# Nanobody design against a Closterium LYR protein

The starting design was a 120-residue nanobody that sat with all three CDR loops against a helical, arginine-rich face of its target, a Complex 1 LYR protein domain-containing protein from the Closterium peracerosum-strigosum-littorale complex.

Target sequence: MPPPAPAQVLSLYRTLLREARRFQNYNIRHYAARRIHEGFAENRGMADPVKVEAAYEEGVRSLAVVRRQVVVCNMYAAPQPSVMEVDQPMARHSS

Starting design: QVQLQESGGGLVQAGGSLRLSCAASGSNLDYFEIGWYRQAPGKEREQVAGIFSNGLARYADSVKGRFTISRDNDTVYLQMNSLKPEDTAVYYCAAEDLLERGPNGESFYWGQGTQVTVSS

Backbone model:
Amino acid sequence: MPPPAPAQVLSLYRTLLREARRFQNYNIRHYAARRIHEGFAENRGMADPVKVEAAYEEGVRSLAVVRRQVVVCNMYAAPQPSVMEVDQPMARHSS
Amino acid sequence: QVQLQESGGGLVQAGGSLRLSCAASGSNLDYFEIGWYRQAPGKEREQVAGIFSNGLARYADSVKGRFTISRDNDTVYLQMNSLKPEDTAVYYCAAEDLLERGPNGESFYWGQGTQVTVSS
Repeated sequence: MPPPAPAQVLSLYRTLLREARRFQNYNIRHYAARRIHEGFAENRGMADPVKVEAAYEEGVRSLAVVRRQVVVCNMYAAPQPSVMEVDQPMARHSS
Repeated sequence: QVQLQESGGGLVQAGGSLRLSCAASGSNLDYFEIGWYRQAPGKEREQVAGIFSNGLARYADSVKGRFTISRDNDTVYLQMNSLKPEDTAVYYCAAEDLLERGPNGESFYWGQGTQVTVSS
């Protein structure tokens, strides 16, 4: 496949941030934004067309993930008692 | 809130160069696209270039290869080379917050504009 044009890369970056804007929780929204920013910064200036295409395809997959996570995370932001994936996070995340 | 202050416009001969500057001030500009729009008499305002804090940049097709946008912290520069009479317009610095909205739902902020005139 031909490598994406620089305009396509920037359009994807803008779309990812605007989708992340849909997260209602401030900390989750800014975490997502930081991950998006760092991912694109790591690939900035990349000249190898194969690596550029692979990074772009990873970005497209990430868009689908963000869209699904927005739906899930915003359900937990509802006014009802929320069941977040947080009960004893240190025991769960660092065995 | 974001404040934008432009400078660097003026009159130049065709083939010449100008450098526009935009000083942006505000808290947390990390996820803003800051850049330039222009409006020629009788035409709609169009985006010329934009840049993010991570260095990603975009350009209108009409200026590719001639204009270069760059960002140093919260100051954004537009280097305009090989200027043509068609580039004559008022140039506006603009900033778009892609991650947050202001209190009135606003996500776009504009400078006052600076005139660029390219004589033949």

Numbering is sequential along each chain and follows no antibody scheme. In CDR1, Tyr31 lay against target Leu17, Ala33 and His37, while Glu33 paired with target Arg14. CDR2 placed Phe52 and Leu56 over target Leu10 and Tyr13. CDR3 added packing from Leu98 and Leu99, and salt bridges from Glu96 and Glu100. All structures and binding outcomes here were computed, not measured.

Each trial mutated the reference, meaning the best binder design up to that point.

## 1. Glu33→Ile

The Glu33→Ile variant was predicted to interact more weakly than the reference. Isoleucine still touched target Arg14 but could not form the salt bridge, and binder Asn54 lost its hydrogen bond to target Tyr13. Nonpolar contact was probably a poor substitute for the charge pair.

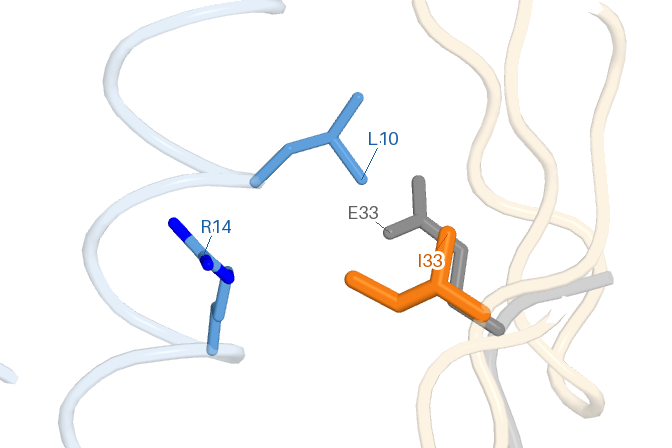
Glu33→Ile beside target Leu10 and Arg14, with the old side chain in gray, the new one in orange and target residues in blue. These views use one predicted model apiece and draw its polar contacts as dashes; the text goes by what most predictions agree on, which may be fewer bonds.

## 2. Leu98→Arg

Leu98→Arg had a strongly unfavorable effect on predicted binding. The CDR3 leucine had rested against target Leu17 and Arg14. The variant could not be placed reliably, so the cause is uncertain, but a positive charge would plausibly fit badly among the target's arginines.

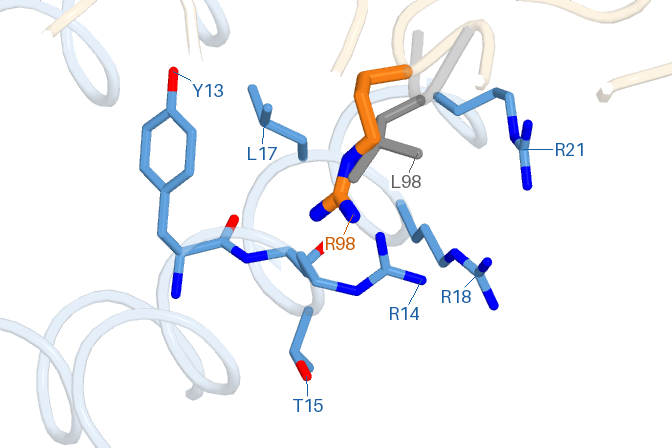
Leu98→Arg, laid onto the earlier design's pose, near target Arg14, Leu17, Arg18 and Arg21.

## 3. Tyr31→Gln

With Tyr31→Gln, the nanobody was expected to bind far less readily. Tyrosine had packed against three target residues and hydrogen-bonded to the backbone of target Arg34. No dependable binding mode emerged with glutamine, perhaps because it lacks the ring's broad surface.

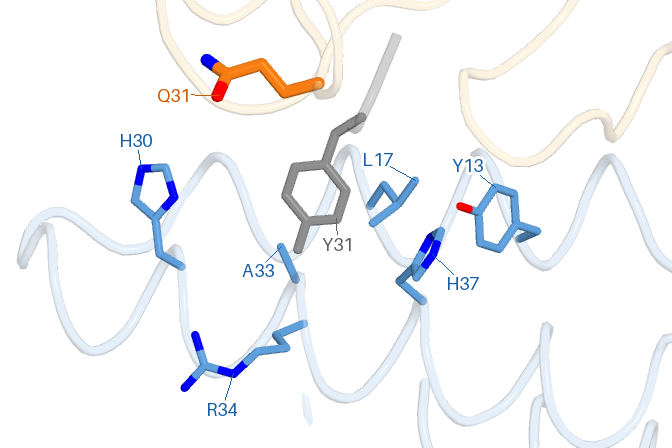
Tyr31→Gln with target Leu17, Ala33, Arg34 and His37.

## 4. Asn54→His

Asn54→His was computed to be about affinity-neutral and was not kept. In CDR2, histidine replaced a hydrogen bond to target Tyr13 with packing and also reached target Ala41. Binder Leu56 lost contact with target Tyr13 and Phe40, so gains and losses may have cancelled.

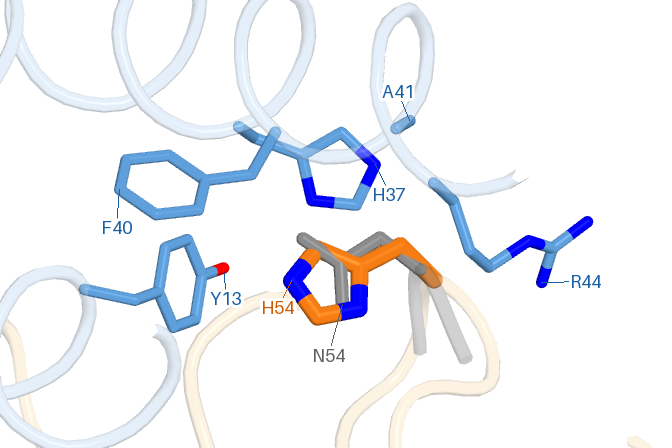
Asn54→His among target Tyr13, His37, Phe40, Ala41 and Arg44.

## 5. Arg58→Thr

The modelled interaction of the Arg58→Thr variant roughly matched that of the reference, which stayed in place. Threonine removed a CDR2 positive charge from beside target Arg14 but gave up most of the packing there and on target Leu10, possibly an even trade. Binder Glu96 switched a salt bridge from target Arg14 to Arg21.

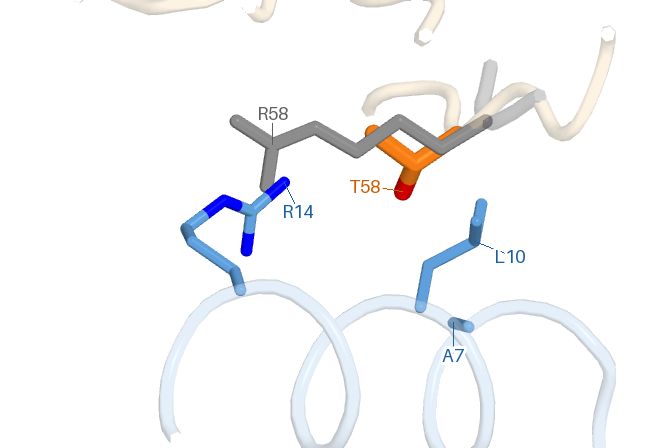
Arg58→Thr near target Ala7, Leu10 and Arg14.

## 6. Gly55→Asn

Gly55→Asn had essentially no effect on predicted binding and was not adopted. Either residue at this CDR2 position only grazed target Arg44, so the added side chain found no new partner.

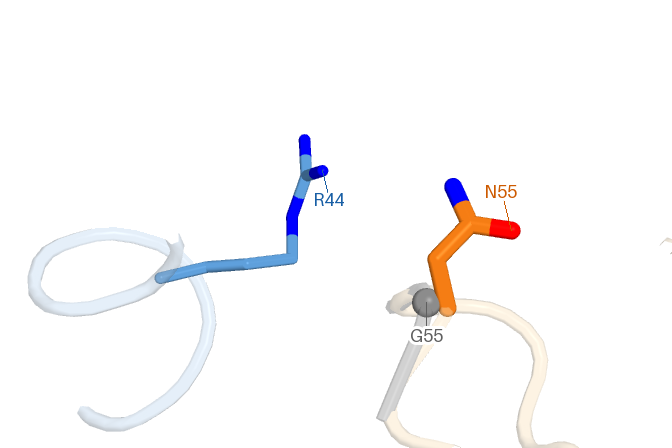
Gly55→Asn beside target Arg44.

## 7. Leu56→Val

Carrying Leu56→Val, the binder was predicted to engage the target much less readily. Leucine had reached a hydrophobic patch formed by target Leu10, Tyr13 and Phe40. The shorter, beta-branched valine may not fit there, though the variant's placement was too uncertain to show this.

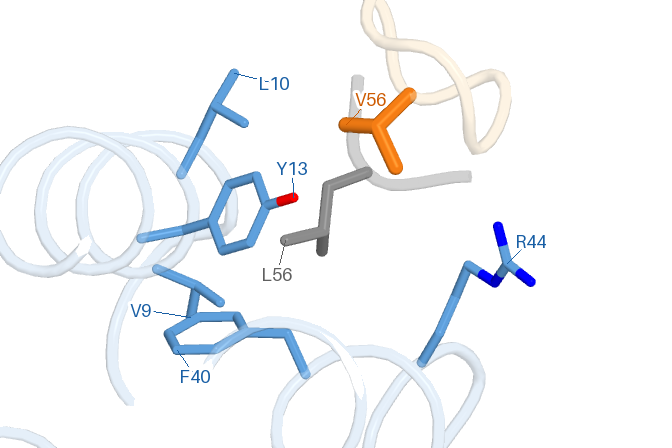
Leu56→Val with target Val9, Leu10, Tyr13 and Phe40.

## 8. Arg58→Tyr

Arg58→Tyr was predicted to enhance affinity, and the variant became the reference. Tyrosine kept the packing on target Leu10 while removing the like charge near target Arg14, which gained a hydrogen bond from binder Gln47. Binder Leu99 added a backbone hydrogen bond with target Arg29, and binder Glu96 again moved from target Arg14 to Arg21. Binder Tyr31 and Leu98 each lost some packing.

Threonine had also removed the charge, without benefit. The gain therefore probably depended on a neutral side chain large enough to cover target Leu10, or on the new hydrogen bonds.

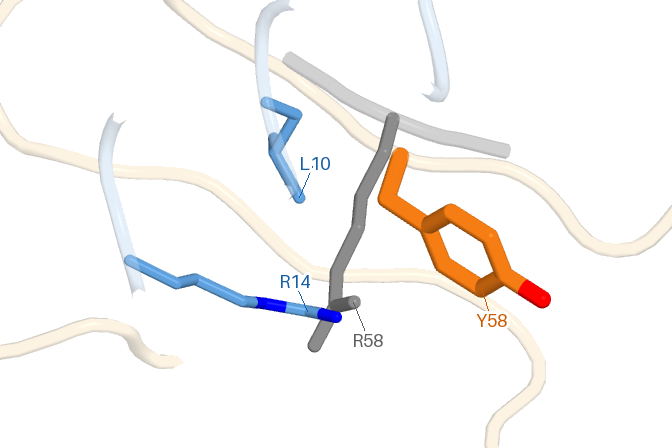
Arg58→Tyr beside target Leu10 and Arg14.

## 9. Tyr31→Gln

Repeated on the Tyr58 reference, Tyr31→Gln gave a far weaker predicted interaction. Tyrosine had lain against target Ala33 and His37, whereas glutamine held no stable contact, and binder Asn54 also came away from target His37. This supported the idea that the ring anchored CDR1.

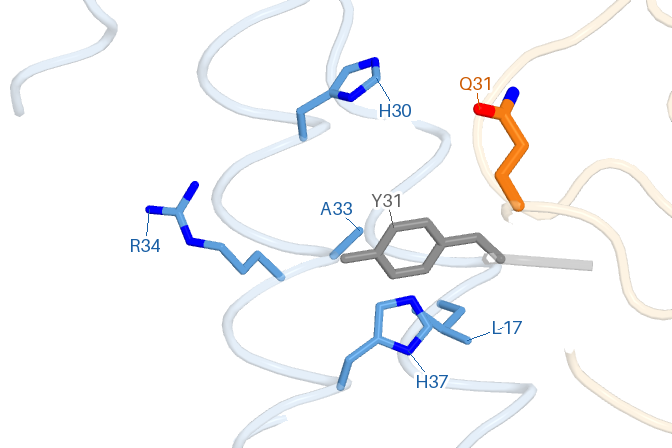
Tyr31→Gln near target His30, Ala33, Arg34 and His37.

## 10. Ser107→Thr

The computed effect of Ser107→Thr on binding was negligible, and serine stayed. Threonine turned a glancing CDR3 contact with target Arg21 into packing, and binder Tyr31 regained target Leu17. Neither addition appeared to matter much.

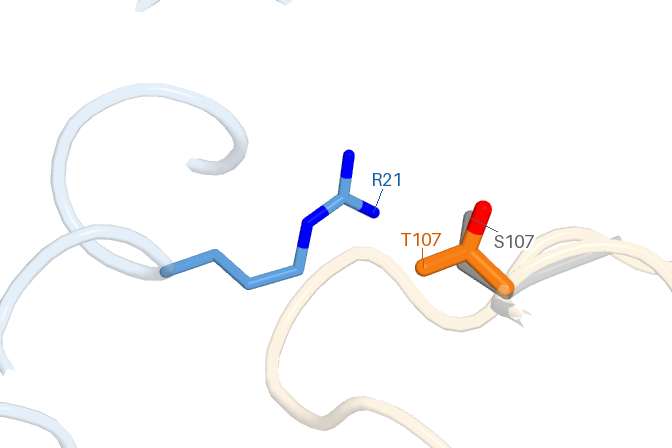
Ser107→Thr beside target Arg21.

## 11. Leu99→Tyr

With Leu99→Tyr, the nanobody was expected to bind less readily. Tyrosine kept the backbone hydrogen bond to target Arg29 and extended the packing from target His30 to Arg29 and Ala33. However, neighbouring binder Glu100 lost its hydrogen bond to target His30, suggesting that the larger ring disturbed the loop's fit.

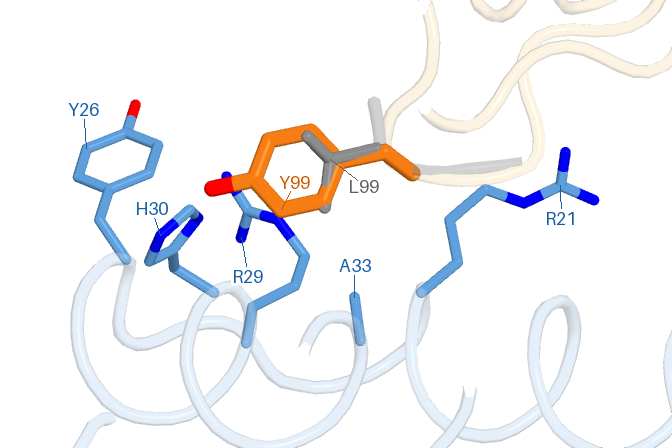
Leu99→Tyr among target Tyr26, Arg29, His30 and Ala33.

## 12. Ser53→Gln

Ser53→Gln was roughly neutral for predicted affinity and was not carried forward. The CDR2 serine had only brushed target His37, and glutamine found no lasting partner, so little was at stake.

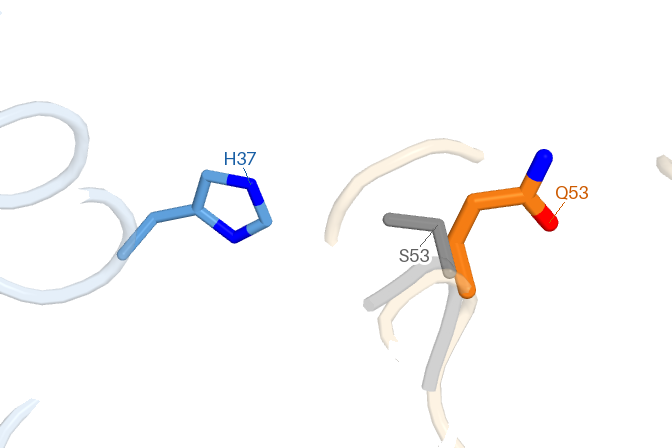
Ser53→Gln near target His37.

## 13. Asn54→Leu

The Asn54→Leu variant made a stronger predicted interaction and became the reference, retaining Tyr58. Leucine gave up the hydrogen bond to target Tyr13 but nestled among target Tyr13, His37, Phe40 and Ala41. The backbone hydrogen bond to target Arg44 survived. This largely aromatic pocket apparently suited a nonpolar side chain better than asparagine or histidine, neither of which had packed against target Phe40.

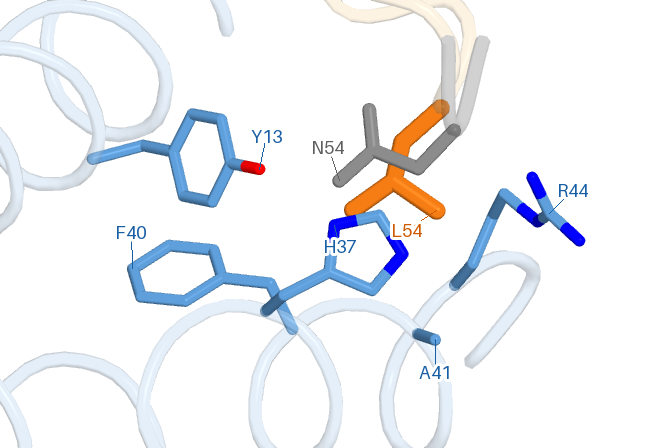
Asn54→Leu among target Tyr13, His37, Phe40, Ala41 and Arg44.

## 14. Leu54→Tyr

Leu54→Tyr was unfavorable for modelled binding. Tyrosine still touched target Tyr13 and His37 but exchanged target Phe40 and Ala41 for packing on Arg44. Binder Leu56 shifted from target Tyr13 to Leu10. The ring was probably too bulky to sit where leucine had.

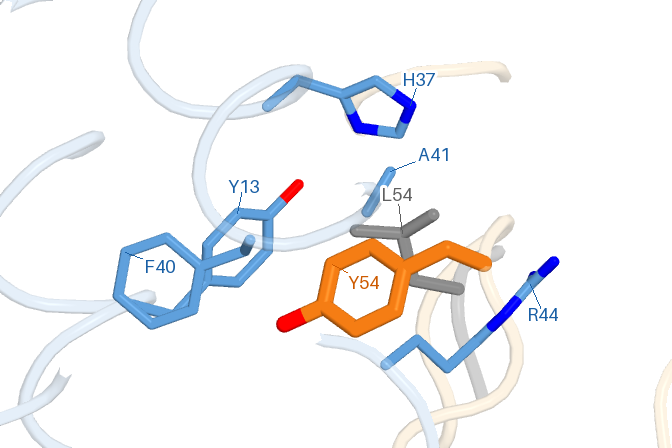
Leu54→Tyr with target Tyr13, His37, Phe40, Ala41 and Arg44.

## 15. Glu33→Tyr

After Glu33→Tyr, the design was predicted to bind less readily. Tyrosine lay against target Leu10 and Arg14 in place of the salt bridge, and binder Tyr58 lost its contact with target Leu10. Binder Glu96 paired with target Arg14 again, but this and other gains evidently did not compensate. As with isoleucine, packing seemed unable to replace the glutamate.

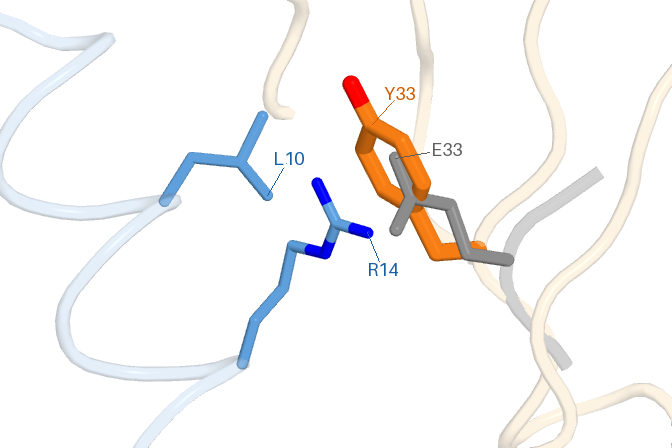
Glu33→Tyr beside target Leu10 and Arg14.

## 16. Ser107→Asp

Ser107→Asp was computed to reduce affinity. Where serine had hardly reached target Arg21, aspartate packed against it and formed a salt bridge, while binder Leu99 gained packing on target Arg29. These contacts do not explain the loss.

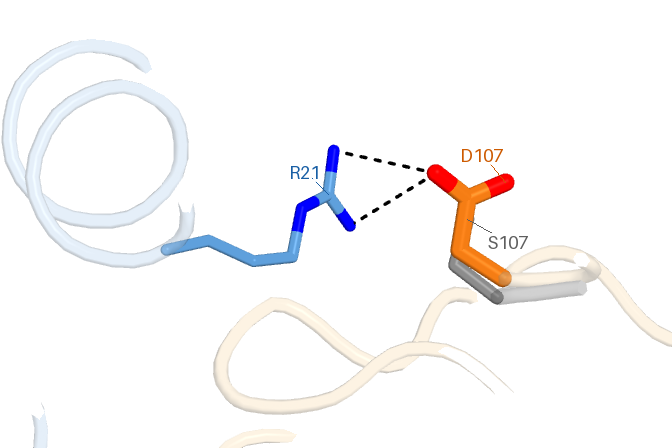
Ser107→Asp beside target Arg21.

## 17. Glu33→Asp

The predicted interaction of the Glu33→Asp variant was far weaker than that of the reference. The salt bridge to target Arg14 remained, but surrounding contacts shifted. Binder Tyr58 left target Leu10, binder Leu56 moved onto it from target Tyr13, and binder Leu99 lost its backbone hydrogen bond to target Arg29. Making the same bridge with a shorter side chain may have pulled the loops out of position.

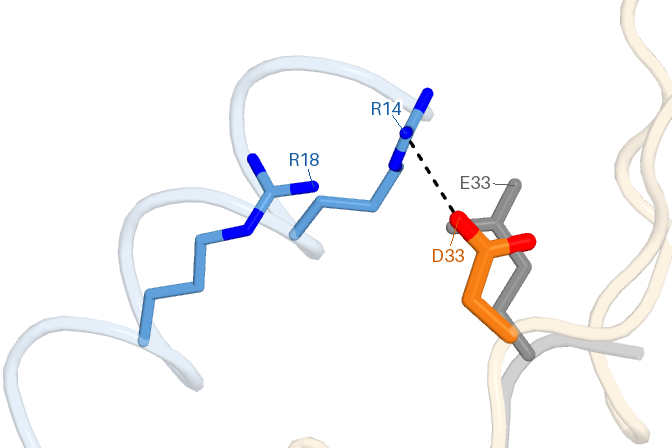
Glu33→Asp near target Arg14 and Arg18.

## The final design

The best design carried Asn54→Leu/Arg58→Tyr. Its predicted binding was far better than that of the starting design, and its interface was modelled with moderate confidence.

Final sequence: QVQLQESGGGLVQAGGSLRLSCAASGSNLDYFEIGWYRQAPGKEREQVAGIFSLGLAYYADSVKGRFTISRDNDTVYLQMNSLKPEDTAVYYCAAEDLLERGPNGESFYWGQGTQVTVSS

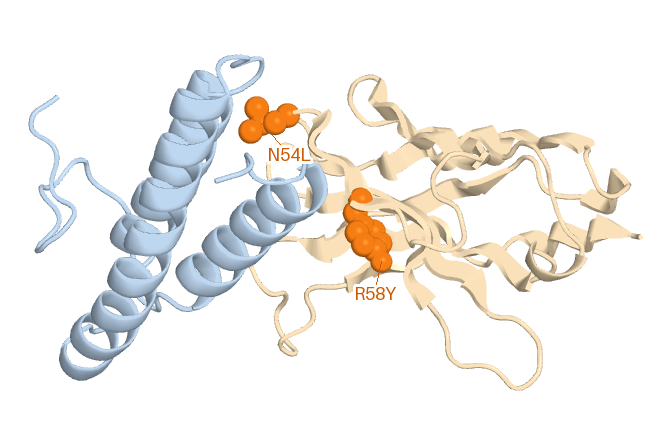
The whole final complex, with the target in pale blue, the binder in pale orange and the side chains of Asn54→Leu/Arg58→Tyr as orange spheres.

## What this target wants from a binder

The predictions favored well-fitted hydrophobic side chains in CDR2: leucine at binder position 54 for the pocket of target Tyr13, His37, Phe40 and Ala41, leucine at 56 beside it, and tyrosine at 58 over target Leu10. In CDR1 they favored Tyr31 against target Ala33 and His37, and Glu33, apparently for both charge and reach, opposite target Arg14. In CDR3 they favored keeping Leu98 and Leu99. Binder Phe52, Glu96 and Glu100 also made several contacts but were never varied.

The predictions argued against shortening binder residues 33 or 56, removing the charge at 33 or the ring at 31, putting arginine at 98, and enlarging 54 or 99 to tyrosine. The changes tried at peripheral positions 53, 55 and 107 offered no gain. Even on this arginine-rich face, an added acid at 107 lowered predicted affinity despite forming a salt bridge.